Biochemist: The target is a RanBP2-type domain-containing protein from an unclassified Fibrobacter, possibly just one domain of it: MGWHCPKCNFMVEDGAFQCMACGYHQETRLILTSGVGNKWRTLISAEITRRTYKRLYPDTEHQYIPRNEGEHPFSVIKDAENNWFLQVNGKSPVAVTLNGNLCDPAREYLLNNGDSISIASRSDSSRQVAPLTVSFILKDAV

The starting minibinder is: QMSFAELIDWLLRNGPAAMASEESFREFARRVREAARRIGLTRAERRLLFRLQRALFQEYQRRHRYFRHQ

Backbone model:
Amino acid sequence: MGWHCPKCNFMVEDGAFQCMACGYHQETRLILTSGVGNKWRTLISAEITRRTYKRLYPDTEHQYIPRNEGEHPFSVIKDAENNWFLQVNGKSPVAVTLNGNLCDPAREYLLNNGDSISIASRSDSSRQVAPLTVSFILKDAV
Amino acid sequence: QMSFAELIDWLLRNGPAAMASEESFREFARRVREAARRIGLTRAERRLLFRLQRALFQEYQRRHRYFRHQ
């Protein structure tokens, strides 16, 4: 069920996409799944916008997320080693939490399977809405 | 909670004991990854952390190579 890292032969556990010993990372698509089961996916870095939230939560009004360019809540970033990160947009009127914890716009947060990303008030992170669950699939999987 | 410097210190203190078995090393690696996720890392911090983990993995392989061939 696991796989051997092609660079160092470390046995990587089932469900993991990166060898923790040498950093080799299989290329994946990032998937966001809403609380109502709708999915959005990408192979490349992307801004997560009001349009993205309309796809994920089509029966909800997302007026708290402006349509203005550059004010999206966060981005998902794939780096050169195929790691996926959450990058919160400090210019957005809303805040973002990762697994319930407020994210700092000055930092990038490594994403794993099962991570939960929510929209929160910048003044009160205890109330969170529109949760998205992170998962991954190999680039070549259908 | 834990700072990046504290994570590195923890890694260096607890890495040797984690080499007792493949299972203990896997659990150690999981704990390091989880702590790093909660902290949030710059790219430079992430590279240092993985370099240190790789060094521990290489030491683990040196210690256990003999046992795999007996």

Structural biologist: Every structure and binding effect here is predicted from computer models of the interface, not measured.

Biochemist: Is the target predicted to be bound less tightly after R26W, in the binder's second helix?

Structural biologist: No, about equally tightly. Arginine hydrogen-bonds to the backbone of target M11, whereas tryptophan lies against target F10, E13 and M20. The added packing may offset the lost bond. The starting design remains the running best.

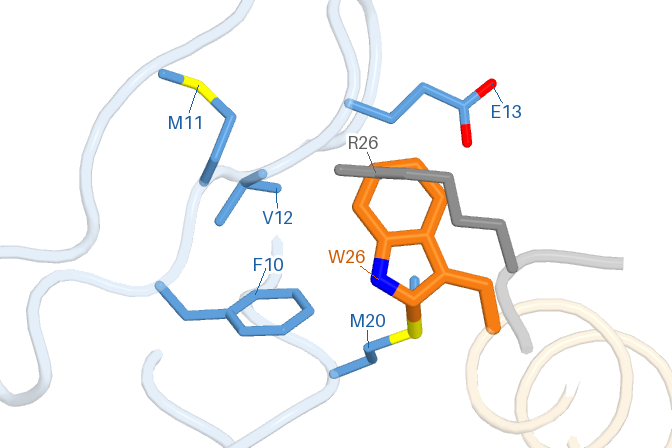
R26W near target F10, M11, E13 and M20, with the old side chain gray, the new one orange and target residues blue. Here and below, any dashes link polar atoms that lie close in one sampled model; the text goes by what most predictions agree on, which may be fewer bonds.

Biochemist: Is L41K, in the loop after that helix, predicted to be beneficial, detrimental or neutral?

Structural biologist: Detrimental. L41 makes a backbone-to-backbone hydrogen bond with target E108, and with lysine the binder cannot be placed reliably. Lysine has the same backbone groups, so leucine's hydrophobic side chain may help shape the loop.

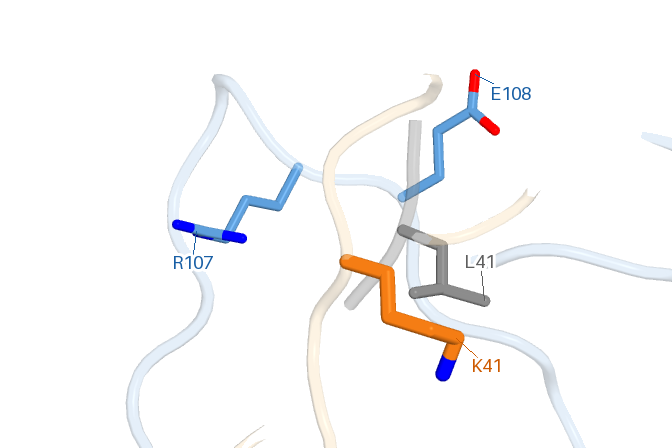
L41K beside target R107 and E108.

Biochemist: F57R, in the third helix: good idea or bad idea?

Structural biologist: Good idea; predicted affinity rises. Phenylalanine rests on target F10 and A21, while arginine rests on target M20, and binder R33 gains a hydrogen bond to the target's L111 backbone. A flexible side chain may let the helices settle better. This becomes the running best.

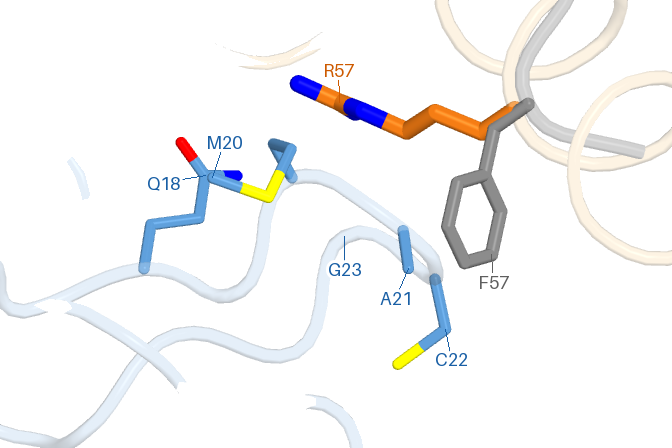
F57R near target M20 and A21, with the old binder laid onto the new pose.

Biochemist: Do R54L and R57M together loosen predicted binding?

Structural biologist: Yes, and the model finds no dependable arrangement. In the running best, R54 forms a salt bridge with target E81 and R57 contacts target M20. Leucine cannot form that bridge, but both arginines go at once, so neither loss can be singled out.

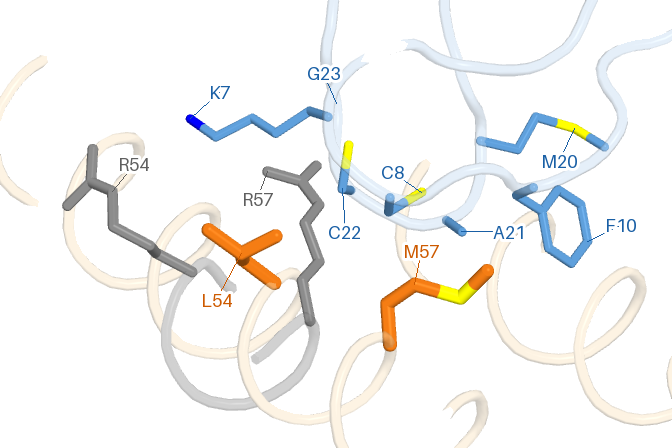
R54L and R57M near target F10, M20, A21 and C22.

Biochemist: Which label does the prediction give L41N?

Structural biologist: Detrimental. Leucine's backbone pairs with target E108, but asparagine leaves the binder's position uncertain. A short polar side chain apparently replaces leucine no more successfully than a long charged one.

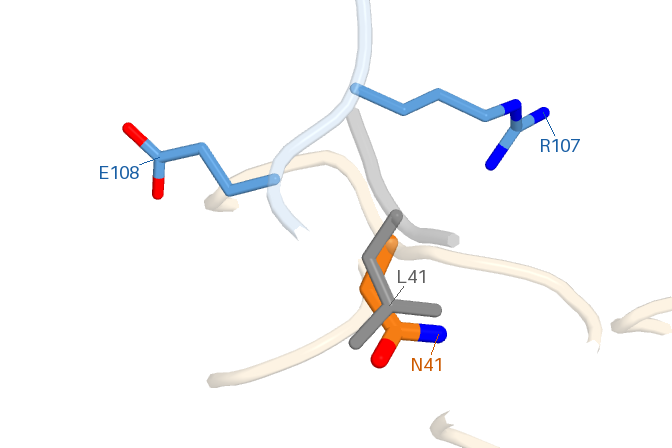
L41N beside target R107 and E108.

Biochemist: Is F25L, in the second helix, a good idea for binding?

Structural biologist: Yes, modelled affinity rises. Both side chains touch target M20, but the smaller one may let the binder reseat. Binder A36 now packs against target L110 and bonds with it backbone to backbone, and binder Q61 hydrogen-bonds to the target's C22 backbone. Binder R26 loses a salt bridge to target E13, and binder R33 its bonds to target L111 and N112. F25L joins F57R in the running best.

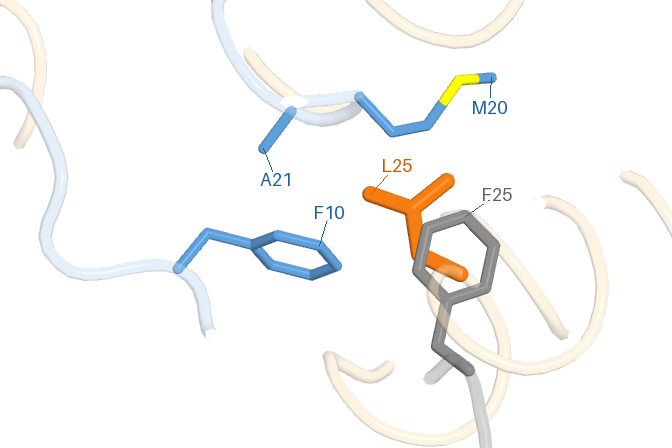
F25L near target F10, M20 and A21.

Biochemist: Should we expect weaker binding after R54P?

Structural biologist: Yes, much weaker, with no credible docking. R54 only grazes target E81 in the running best, so that contact hardly explains it. Proline lacks the amide hydrogen a helix needs and probably distorts the third helix.

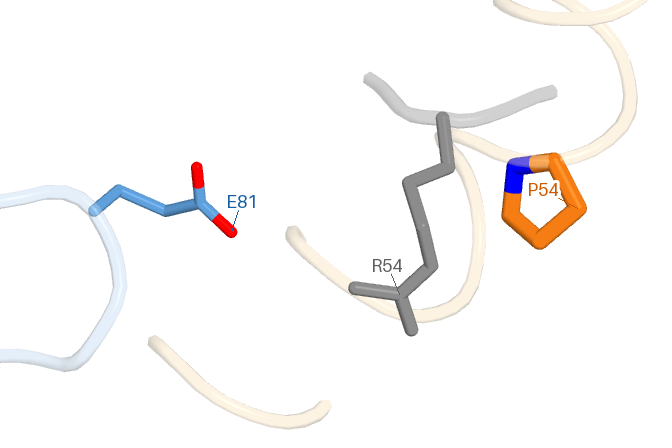
R54P near target E81, with the variant laid onto the earlier design's pose.

Biochemist: How would you label L41T?

Structural biologist: Detrimental, by prediction. Threonine keeps the backbone bond to target E108, but binder A36 loses its bond to target L110. Binder T42 leaves target R107, and binder R57 leaves target G23. This suggests leucine helps position its surroundings.

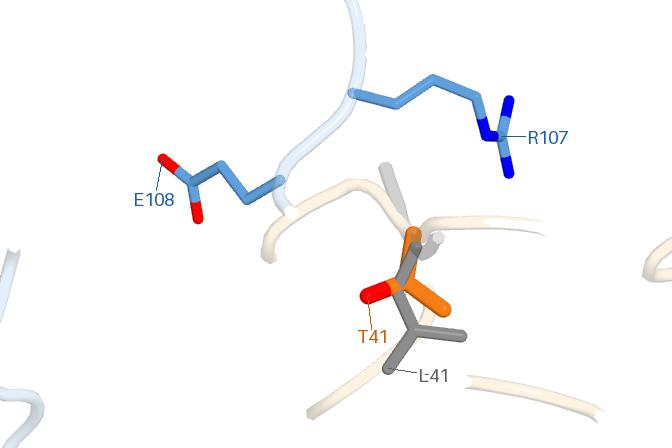
L41T beside target R107 and E108.

Biochemist: A29G, in the second helix: good or bad?

Structural biologist: Bad; predicted binding drops. Alanine's methyl group sits against target M20, and glycine makes no lasting contact. Binder R57 also loses target A21 and G23, and binder Q61 its bond to target C22. Lost packing and a floppier helix could both contribute.

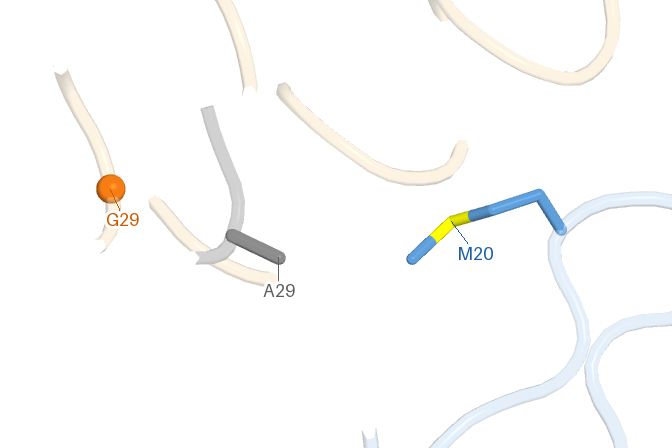
A29G beside target M20.

Biochemist: Is the target held less tightly after G40Y?

Structural biologist: Yes, far less tightly in the prediction. The backbone of G40 hydrogen-bonds to target R107, while the tyrosine variant has no trustworthy placement. The loop may need glycine's backbone freedom, or lack room for a ring.

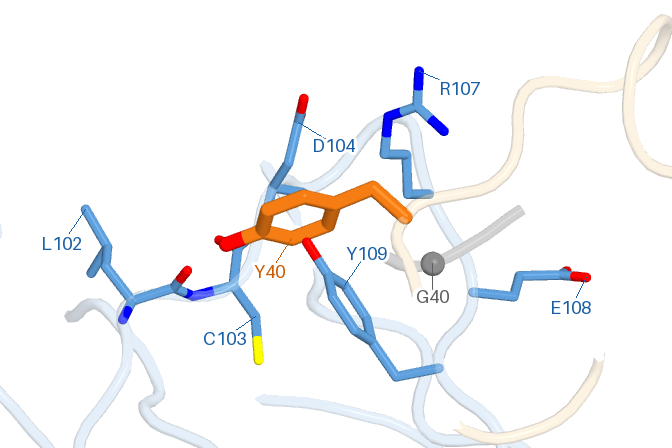
G40Y near target R107, E108 and Y109, with the variant laid onto the earlier design's pose.

Biochemist: Choose one label for E22P with R37N, both in the second helix.

Structural biologist: Beneficial, by a large predicted margin. Proline touches target F10 as glutamate does, near the helix's start, where proline is often tolerated. R37 packs against target L110 and N112 and forms a salt bridge with target D115; the shorter asparagine hydrogen-bonds to D115 and the L110 backbone.

Binder R33 regains its bonds to target L111 and N112, and binder R26 contacts target E13, though binder A36 and Q61 lose their bonds to target L110 and C22. The credit cannot be divided between the substitutions, and both enter the running best.

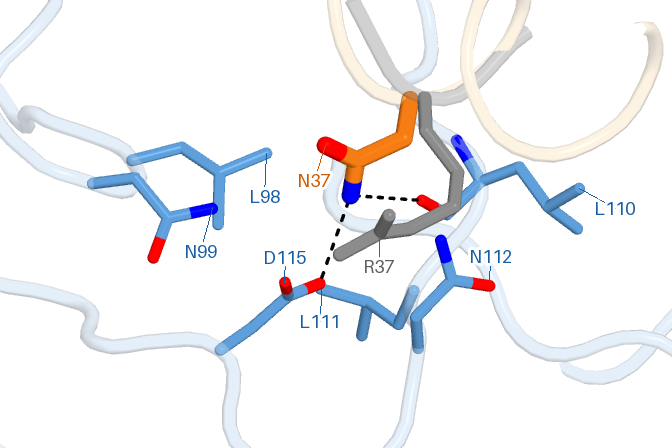
R37N near target L110, L111, N112 and D115.

Biochemist: Are L25F and R57F together a good idea or a bad one?

Structural biologist: Bad; predicted affinity falls sharply. L25 touches target F10, M20 and A21, but phenylalanine keeps only M20. Position 57 trades target A21 for M20, keeping C22 and G23. Binder R33, Y60 and Q61 lose contacts with target L111, F10 and A21, respectively. Two rigid rings may fit this patch poorly.

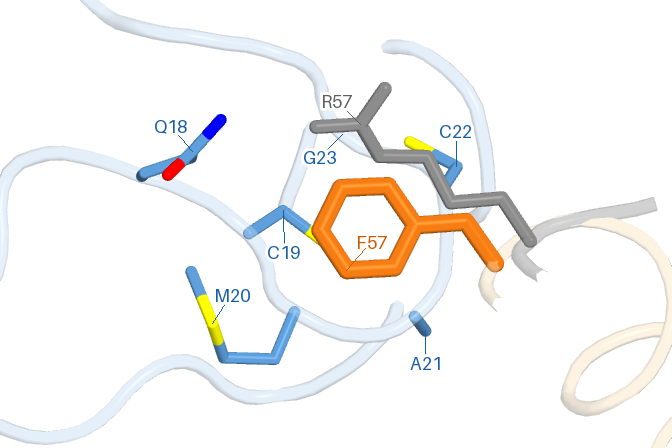
R57F near target M20, A21, C22 and G23.

Biochemist: Do A36S and Y60F together weaken computed binding?

Structural biologist: Yes, greatly, and no convincing complex emerges. In the running best, A36 lies against target L110, and Y60 against target F10 and A21. One position gains a hydroxyl and the other loses one; the contacts don't reveal which matters.

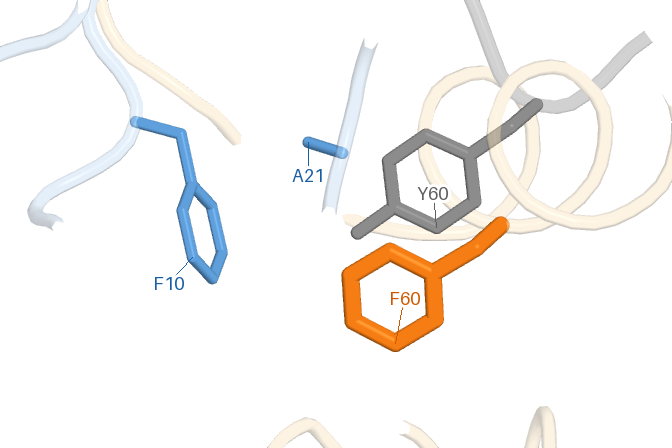
Y60F near target F10 and A21.

Biochemist: What is the predicted label for L41T on the current running best?

Structural biologist: Strongly detrimental. Leucine still pairs with the backbone of target E108, but this time threonine yields no reliable binding geometry. The gains elsewhere apparently don't relieve the need for leucine.

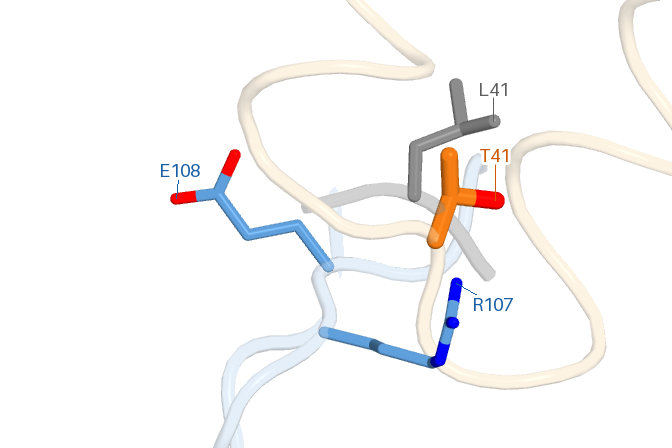
L41T near target R107 and E108, with the variant laid onto the earlier design's pose.

Biochemist: R57F with Y66G: good idea or bad?

Structural biologist: Bad; modelled binding drops. Position 57 exchanges target A21, C22 and G23 for M20 alone. Binder L25, R33 and T42 lose contacts with target A21, L111 and R107, respectively. Position 66, in the tail, has no persistent target contact either way. That points toward R57F, though an indirect effect of Y66G is possible.

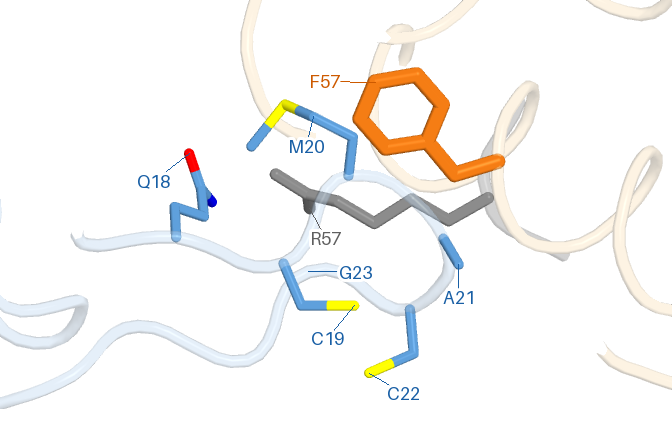
R57F near target M20, A21, C22 and G23.

Biochemist: Is binding expected to be looser with L41T and F67Y?

Structural biologist: Yes, far looser, with no well-defined placement. In the running best, L41 bonds to target E108, while F67 has no stable target contact. L41T alone causes a similar drop, so F67Y offers no evident rescue.

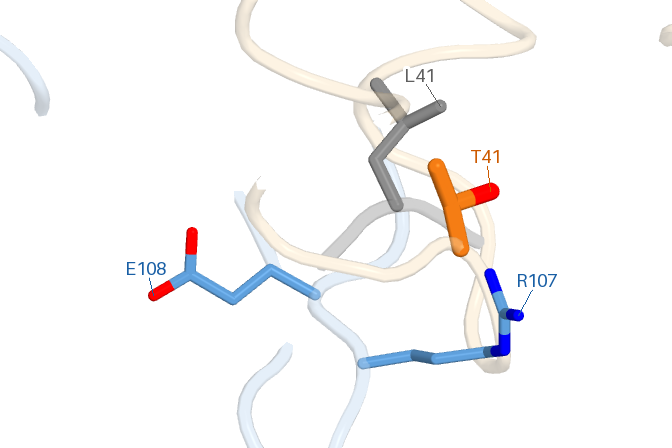
L41T near target R107 and E108, with the variant laid onto the earlier design's pose.

Biochemist: And the label for R46W, in the third helix?

Structural biologist: Strongly detrimental, as modelled. Arginine packs against target F85 and forms a salt bridge with target E108. Tryptophan keeps F85, adds target L110 and hydrogen-bonds to the E108 backbone, while binder N37 and F50 reach target Y109 and N83. But the salt bridge disappears, and binder L25, R33 and A36 lose target A21, L111 and L110, respectively. The extra packing seemingly cannot repay those losses.

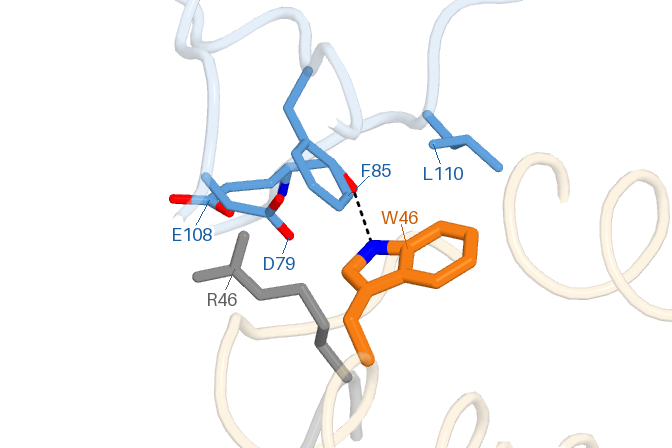
R46W near target D79, F85, E108 and L110.

Biochemist: Which design is best overall?

Structural biologist: The one carrying E22P, F25L, R37N and F57R, predicted to bind far better than the start, with a confidently modelled interface: QMSFAELIDWLLRNGPAAMASPESLREFARRVREAANRIGLTRAERRLLFRLQRALRQEYQRRHRYFRHQ

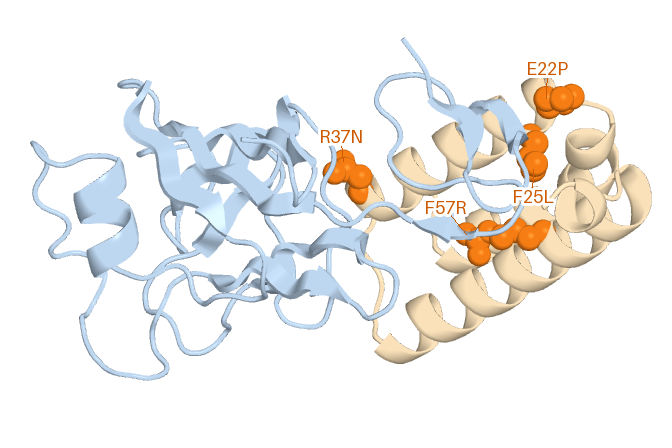
The final complex, with the target pale blue, the binder pale orange and side chains that differ from the start as orange spheres.

Biochemist: What does this target want from a binder?

Structural biologist: At the patch around target F10 and M20 to G23, the predictions favor compact nonpolar side chains on the binder's second helix: L25, A29 and P22, the last tried only with N37. The third helix contributes R57, Y60 and Q61, with arginine preferred to phenylalanine at 57. Position 26 accepts arginine or tryptophan.

Along target R107 to D115, they favor the binder's G40 and L41 for backbone hydrogen bonds, small A36 against target L110, and polar R33 and N37 bonding to nearby backbone and side-chain groups. Charges are matched too: binder R43 and R46 with target E108, binder E45 with target R107, and binder R54 with target E81, although R43 and E45 are never varied.

The predictions argue against polar replacements for binder L41, bulky rings at 25, 40 and 46, glycine at 29 and proline at 54. They also disfavor A36S with Y60F, and removing the arginines at 54 and 57 together.